Interviewer: The target is the transcriptional regulator SbtR-like C-terminal domain-containing protein.

Target sequence: MAEPAEPAVVRLRAALRTFAEIQYDSARHHGGELAALLHSGEHVDRARQRLREFVENLIAEAAQDGDLRDDVAAGELAGYCLHALTAAGTVDSHDAVHRLVAVTLAGLGTPAPPP

Starting minibinder: GSEEELYRLAQSPEFKRRFRRMARRYDNPYFRYILRQKDPAAAFIDVLLEYFNDPEKLRYESEGGELEALVLIAIFLFILAA

The predicted pose of the binder on its target:
């Protein structure tokens, strides 16, 4: 028998944590903006779009599972998560990164019970 | 075209410095493949463009899933400081 995949909300948490950790690491070692050397922003836009789509798809799946709210569009929540986690570049420890991820994920909520 | 400018940027000393720093910090199956190639910076661009064009058909000898591919995308954005 095949083992079941991890739930989408678990995979989402791992993805958000990974993104936040990279943001944290990058903020400590970056110099100037290399994107300015490209003729257009098309490759940056493509990368941002793939990242947003990845997070959006996980949010939509987790909402279908009943593990996240379904009263806000998954694309809006994906944008919220990715912007909120840029704050990981301003914190001073991995523990603080983990707290930011937890707060961000909590903001995605669970669906409200029916009245 | 526009892909050629990515390869030119990847050859710059600053891109290579940032790429090497991030590749050492993240144990990622795609980086294990990329770092074995003759020109790792160019190979990184190859993998990114393949993922952009057809994420379901990666041809590389890595066992990375979509989370590991997300890491590459995120690192690309942060190398560019975008």
């Amino acid at each position: 028998m095949a083992e079941p995949a991890e739930p989408a909300v678990v995979r989402l948490r791992a993805a958000l944590r990974t993104f936040a950790e990279i943001q944290y690491d990058s903020a400590r070692h970056h110099g100037g903006e290399l994107a300015a050397l490209l003729h257009s922003g098309e490759h940056v836009d493509r990368a941002r779009q793939r990242l947003r789509e990845f997070v959006e798809n996980l949010i939509a799946e987790a909402a279908q599972d009943g593990d996240l709210r379904d009263d806000v569009a998954a694309g809006e929540l994906a944008g919220y998560c990715l912007h909120a986690l840029t704050a990981a570049g301003t914190v001073d420890s991995h523990d603080a990164v983990h707290r930011l991820v937890a707060v961000t994920l909590a903001g995605l909520g669970t669906p409200a019970p029916p009245p | 075209g526009s892909e050629e400018e990515l390869y030119r940027l990847a050859q710059s000393p600053e891109f290579k410095r940032r790429f090497r720093r991030m590749a050492r910090r993240y144990d990622n199956p795609y980086f294990r493949y990329i770092l074995r190639q003759k020109d790792p910076a160019a190979a990184f661009i190859d993998v990114l463009l393949e993922y952009f064009n057809d994420p379901e058909k990666l041809r590389y000898e890595s066992e990375g899933g979509e989370l590991e591919a997300l890491v590459l995308i995120a690192i690309f954005l942060f190398i560019l400081a975008a």

Designer: All structures and binding effects here come from computation, not measurement.

Interviewer: What do Leu9Pro, Phe52Arg and Ala82Arg do to the binder's predicted affinity? Leu9 touches target Leu37 and Leu38, Phe52 touches target Arg46 and Ala47, and Ala82 has no steady partner.

Designer: They lower predicted affinity sharply. No reliable binding arrangement emerges, so contacts can't explain it. Proline may disrupt the first helix, and Arg52 would face the positive target Arg46 and Arg50.

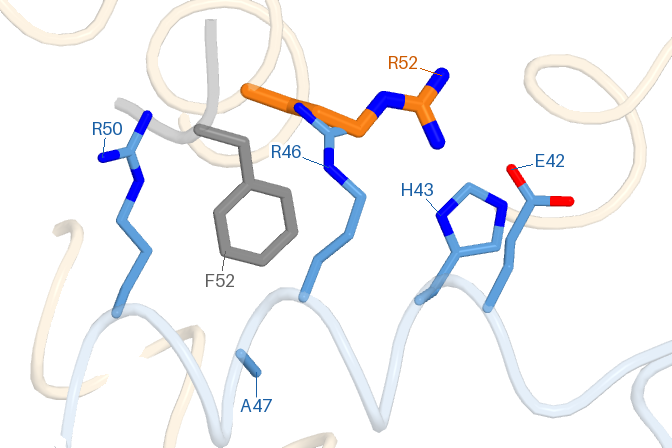
Phe52Arg, overlaid on the earlier design's pose near target Arg46 and Arg50, with the old side chain gray, the new orange and target residues blue. These views use one predicted model apiece and draw its polar contacts as dashes; only those that persist from model to model count as bonds in the text.

Interviewer: Are Leu6Ile, Arg18Lys and Leu70Ala worth it? On the target, Leu6 touches Leu38 and His43, Arg18 hydrogen-bonds to the Gly32 backbone, and Leu70 meets Ala15, Leu51 and Phe54.

Designer: Probably not; binding is predicted to fall steeply. Ile6 keeps only target His43, Ala70 keeps only Phe54, and Lys18 loses the hydrogen bond. The binder shifts, perhaps because several anchors loosen together.

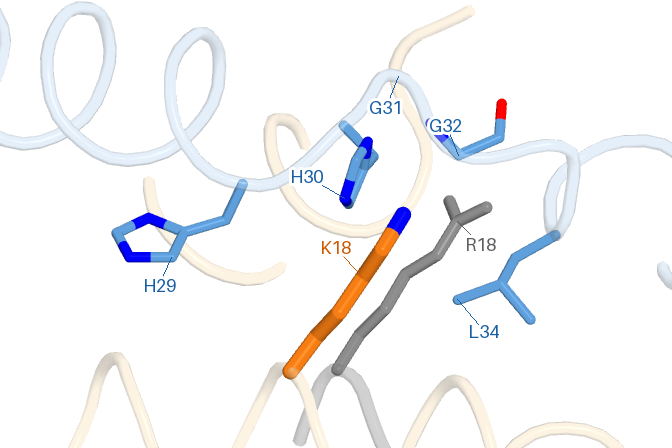
Arg18Lys beside target Gly31, Gly32 and Leu34.

Interviewer: After Phe52Leu, Ala74Met and Phe78Ala, is the binder expected to attach better? Phe52 lies against target Arg46 and Ala47, Ala74 against Ile22, and Phe78 against Phe19, Ile22, Gln23 and Ser26.

Designer: Yes, it is predicted to attach better, and this becomes the best design so far. Leu52 adds target His43, Met74 reaches Thr18, Phe19, Ile22 and Leu51, and Ala78 hydrogen-bonds through its backbone to His29. Flexible methionine may fill a hydrophobic hollow as the neighbouring ring makes room, though no mutation is tested alone.

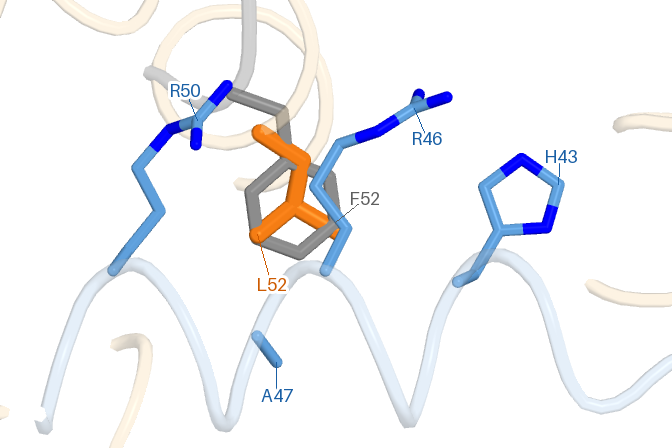
Phe52Leu with target His43, Arg46, Ala47 and Arg50.

Interviewer: Tell me what Phe15Ile, Arg25Leu and Leu49Met do to computed affinity. Phe15 touches target Leu34, Arg25 forms a salt bridge with target Asp25, and Leu49 grazes target His43.

Designer: They lower it in the prediction. Met49 settles against target His43, but Ile15 hardly reaches Leu34 and Leu25 cannot pair with a charge. Those losses probably outweigh the gain.

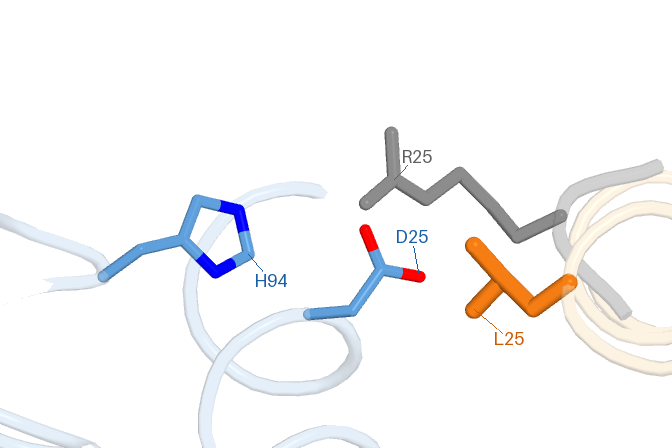
Arg25Leu near target Asp25 and His94.

Interviewer: I'm curious whether Leu52Asp, Glu63Ala and Met74Phe are predicted to leave the target bound more firmly. Leu52 touches target His43, Arg46 and Ala47, Glu63 touches Ala5, and Met74 sits among Thr18, Phe19, Ile22 and Leu51.

Designer: No, less firmly, as modelled. Asp52 forms salt bridges with target Arg46 and Arg50 but gives up His43 and Ala47. Ala63 loses its contact, and Phe74 misses target Thr18. Exposed charge pairs may not repay the lost packing.

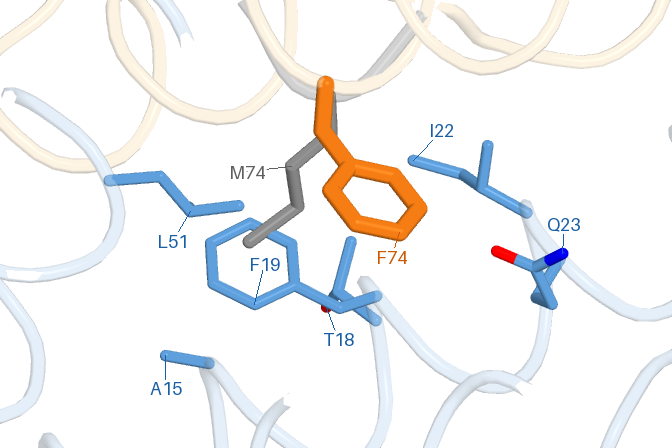
Met74Phe among target Thr18, Phe19, Ile22 and Leu51.

Interviewer: What do Arg21Phe, Tyr26His and Leu70Ile do to modelled affinity? Arg21 sits near target Arg28, Tyr26 touches Ile22 and hydrogen-bonds to Asp25, and Leu70 touches Leu51 and Phe54.

Designer: They raise predicted affinity, giving a new best design so far, on which the following variants build. Phe21 rests against target Asp25 and His29, while His26 and Ile70 keep their predecessors' partners. Replacing repulsion between two arginines with ring packing is a plausible reason, but it isn't isolated.

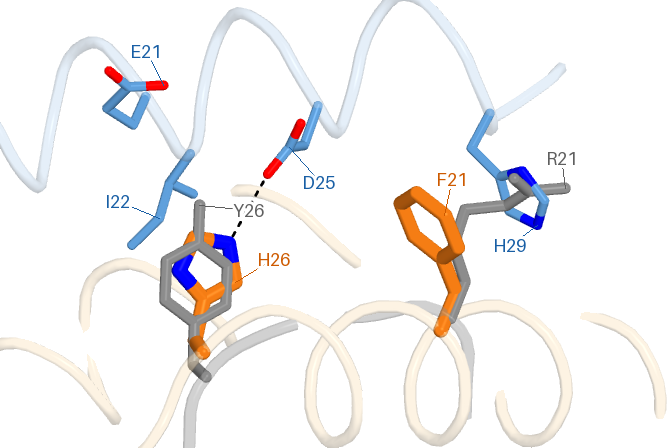
Tyr26His and Arg21Phe near target Ile22, Asp25 and His29.

Interviewer: How about Leu52Met, Arg59Ile and Phe76Asn: worth it? Leu52 touches target Arg46 and Ala47, Arg59 brushes Asn57, and Phe76 touches Ala47.

Designer: Probably not; a large loss of binding is predicted. The binder finds no dependable placement, leaving no contacts to interpret. My guess is that small, polar Asn76 undermines a hydrophobic face.

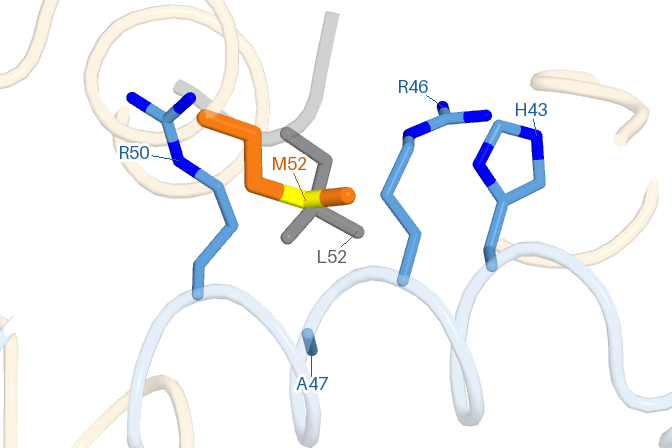
Leu52Met with target His43, Arg46, Ala47 and Arg50.

Interviewer: Is it predicted to attach better after Glu3Arg, Glu5Asp and Phe76Trp? Glu3 grazes target His43, Glu5 touches Leu38 and hydrogen-bonds to the His39 backbone, and Phe76 meets Ala47.

Designer: No, it is expected to attach less well. Trp76 adds target His43 and Val44, and Arg3 stays marginal, but Asp5 loses its hold. Aspartate keeps the charge yet may be too short to reach.

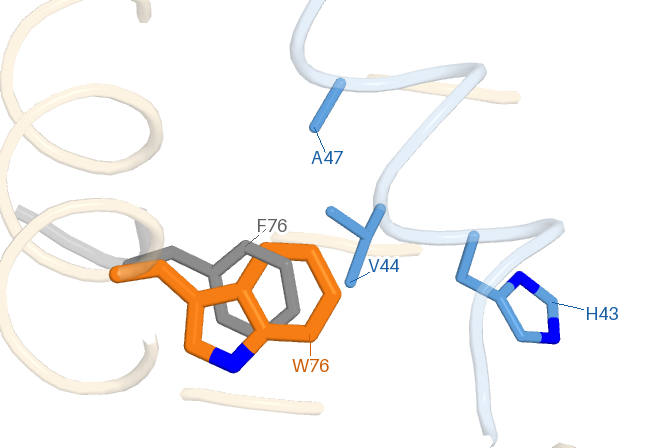
Phe76Trp beside target His43, Val44 and Ala47.

Interviewer: Tell me what Arg18Thr, Phe21Leu and Leu67Ile do. Arg18 touches target His30 and Leu34 and hydrogen-bonds to the Gly32 backbone. Phe21 covers target Asp25 and His29, and Leu67 meets Ala15 and Phe54.

Designer: They lower computed affinity. Ile67 keeps both partners, but Leu21 retains only target His29, and the binder's Thr18 has no steady contact. Arginine's length and hydrogen-bond donors seem suited to that target loop, where lysine also fell short.

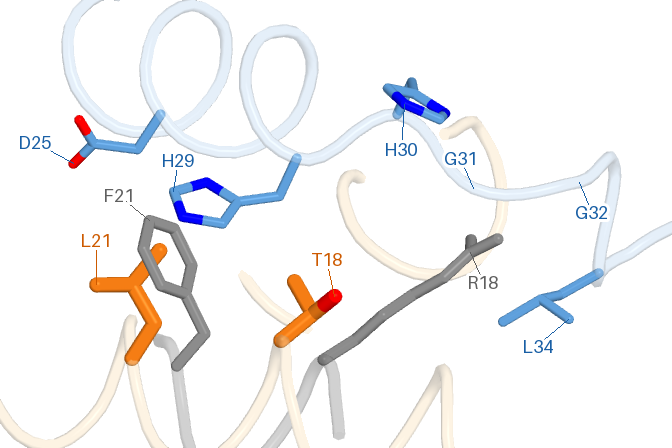
Arg18Thr and Phe21Leu near target Asp25, His29, Gly32 and Leu34.

Interviewer: Are Tyr51Trp, Val71Phe and Leu80His expected to give a firmer hold on the target? Tyr51's backbone hydrogen-bonds to target Arg50, Val71 touches Thr18, and Leu80 meets Leu34 and Ala35 through both packing and backbone hydrogen bonds.

Designer: No, a far looser one, according to the prediction. Phe71 adds target Ile22, but Trp51 only skims Arg50, and His80 trades its partners for Leu38. Binder Glu5 also releases target His39. The bulkier rings may push these anchors out of alignment.

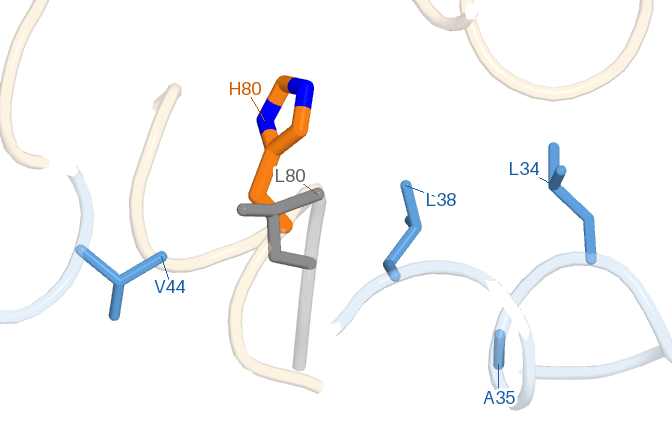
Leu80His among target Leu34, Ala35, Leu38 and Val44.

Interviewer: What do Phe21Met, Glu66Phe and Ile70Val do to computed affinity? Phe21 touches target Asp25 and His29, Glu66 touches Phe54, and Ile70 touches Leu51 and Phe54.

Designer: Nothing meaningful; predicted affinity holds steady, so they aren't adopted. Met21 and Val70 keep the same partners, while Phe66 scarcely meets target Phe54. Position 21 apparently needs reach more than a ring.

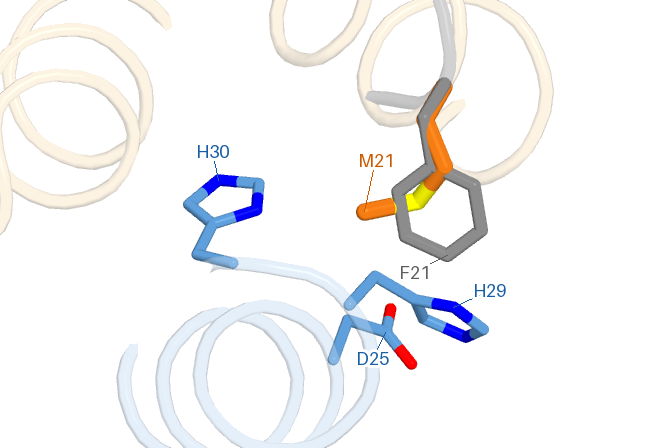
Phe21Met beside target Asp25, His29 and His30.

Interviewer: Are Glu5Tyr, His26Trp and Ala78Asn worth it? Glu5 holds target Leu38 and His39, His26 meets Ile22 and Asp25, and Ala78's backbone hydrogen-bonds to Ser26 and His30.

Designer: Probably not; binding is predicted to fall. Trp26 adds target Thr18 and Glu21, and Asn78 adds Ile22 and Gln23. But Tyr5 merely brushes target His43, and binder Ser2 loses its hydrogen bonds to target Glu42 and His43. Loosening the first helix may cost more than those additions return.

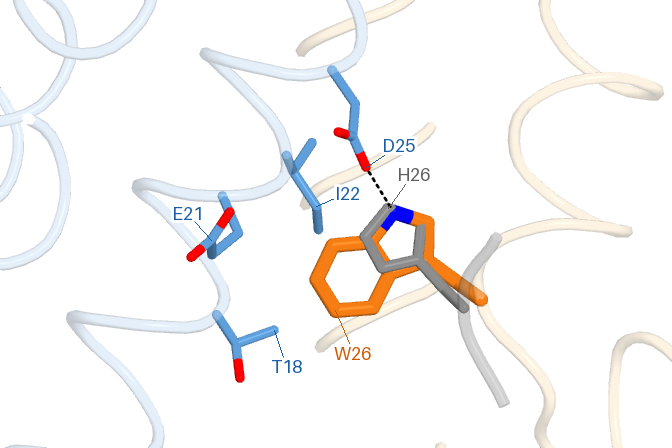
His26Trp with target Thr18, Glu21, Ile22 and Asp25.

Interviewer: After Leu6Asp, Leu52Gln and Leu77Met, is it expected to attach better? Leu6 touches target Leu38 and His43, Leu52 touches Arg46 and Ala47, and Leu77 touches Ala47 and Arg48.

Designer: No, much less well in the model. Asp6 and Gln52 hydrogen-bond to target His43 and Arg46 respectively, but abandon Leu38 and Ala47, and binder Ser2 loses its bonds. Met77 adds target Leu51. Polar groups probably substitute poorly for these leucines, since they must shed water to bind.

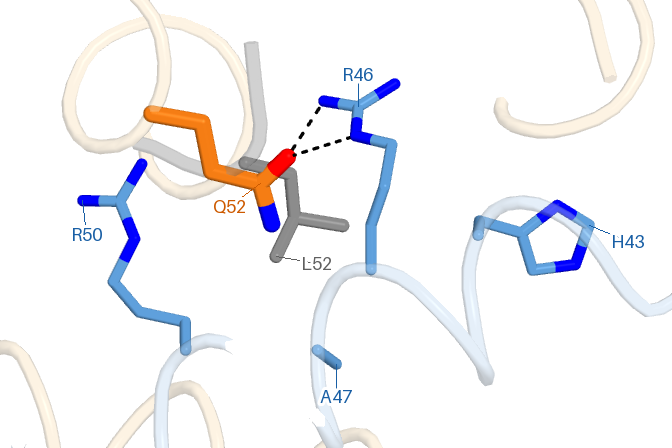
Leu52Gln near target His43, Arg46, Ala47 and Arg50.

Interviewer: Tell me what Glu3Met, Glu66Asn and Ala78Asp do. Glu3 grazes target His43, Glu66 touches Phe54, and Ala78's backbone bonds to Ser26 and His30.

Designer: They leave predicted affinity essentially unchanged. Met3 stays marginal, Asn66 loses target Phe54, and Asp78 touches Ile22 and hydrogen-bonds to Ser26. These positions seem tolerant, although gains and losses could be cancelling.

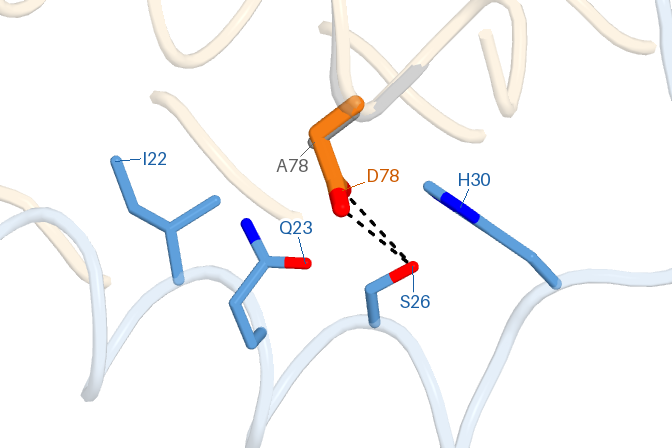
Ala78Asp among target Ile22, Gln23, Ser26 and His30.

Interviewer: Are Glu3Thr, Arg17Gln and Ala81Arg predicted to leave the target bound more firmly? Glu3 brushes target His43, Arg17 hydrogen-bonds to the His29 backbone, and Ala81 touches Glu33.

Designer: No, about as firmly, by prediction. Thr3 hydrogen-bonds to target His43 and Arg81 to Ser26, while Gln17 loses its bond. Such peripheral bonds probably compete with water and add little.

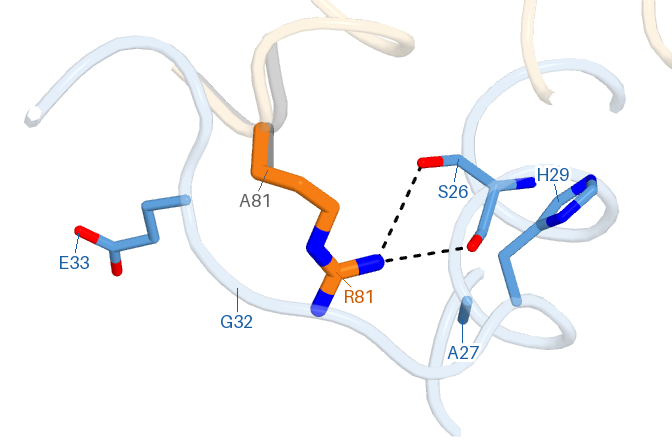
Ala81Arg beside target Ser26 and Glu33.

Interviewer: What do Glu5Leu, Phe21Ile and Leu49Ile do to predicted affinity? Glu5 holds target Leu38 and His39, Phe21 covers Asp25 and His29, and Leu49 touches His43.

Designer: They lower it, as computed. Leu5 has no steady partner, Ile21 keeps only target His29, and Ile49 nearly leaves His43. Leucine cannot make glutamate's side-chain hydrogen bond, and isoleucine's early branching may limit its reach.

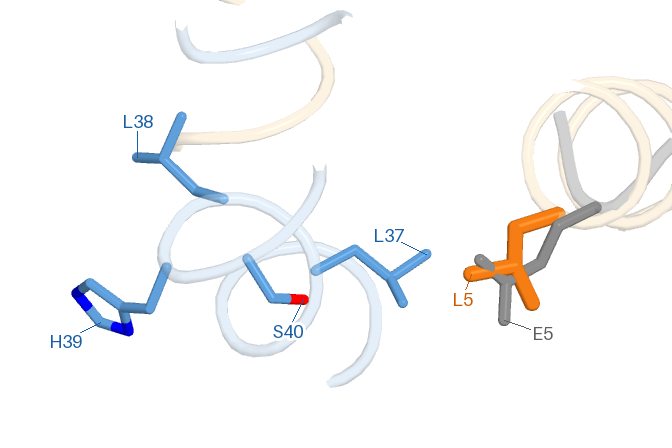
Glu5Leu near target Leu37, Leu38, His39 and Ser40.

Interviewer: Are Glu5Lys, Glu66Asp and Ala81Met worth it? Glu5 hydrogen-bonds to the target's His39 backbone, Glu66 touches Phe54, and Ala81 touches Glu33.

Designer: Probably not; weaker binding is expected. Asp66 keeps target Phe54 and Met81 swaps Glu33 for a backbone bond to His30, but Lys5 loses contact. Every replacement for Glu5 drops the bond to target His39, suggesting that both length and a hydrogen-bond acceptor matter.

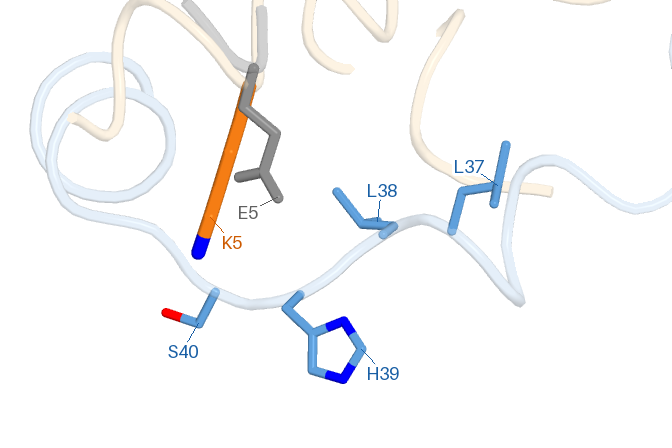
Glu5Lys near target Leu37, Leu38, His39 and Ser40.

Interviewer: Which design is best overall?

Designer: The one carrying Phe52Leu, Ala74Met, Phe78Ala, Arg21Phe, Tyr26His and Leu70Ile. It is predicted to bind better than the start, with a confidently modelled interface.

Its sequence: GSEEELYRLAQSPEFKRRFRFMARRHDNPYFRYILRQKDPAAAFIDVLLEYLNDPEKLRYESEGGELEAIVLIMIFLAILAA

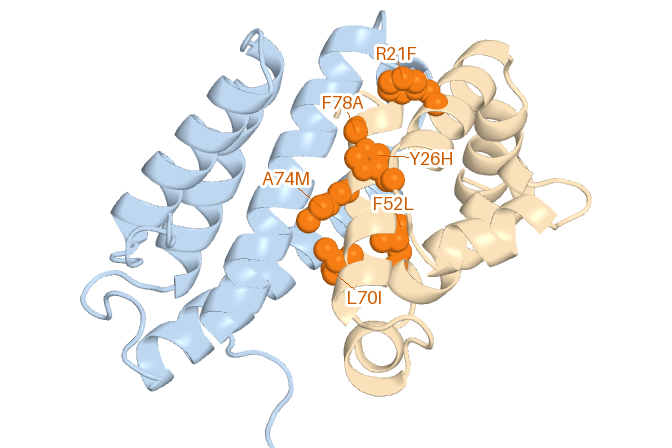
The final complex, with the target pale blue, the binder pale orange and side chains that differ from the start as orange spheres.

Interviewer: What does this target want from a binder?

Designer: The predictions favor hydrophobic side chains along the binder's last helix: Ile70 or valine against target Leu51 and Phe54, Met74 among Thr18, Phe19, Ile22 and Leu51, Phe76 against Ala47, and Leu80 against Leu34 and Ala35. They also favor leucine at binder positions 6, 9 and 52, and phenylalanine or methionine at 21.

Around that surface, they favor polar residues with the right reach: Glu5 for the target's His39 backbone, Arg18 for its Gly32 backbone, and Arg25 and His26 for its Asp25. Binder positions 3, 66 and 81 look more forgiving.

Because mutations come in groups, individual effects remain inferences. Still, the predictions argue against replacing Glu5, shortening Arg18, putting proline in the first helix, or trading hydrophobic anchors for polar groups, even when new hydrogen bonds or salt bridges form.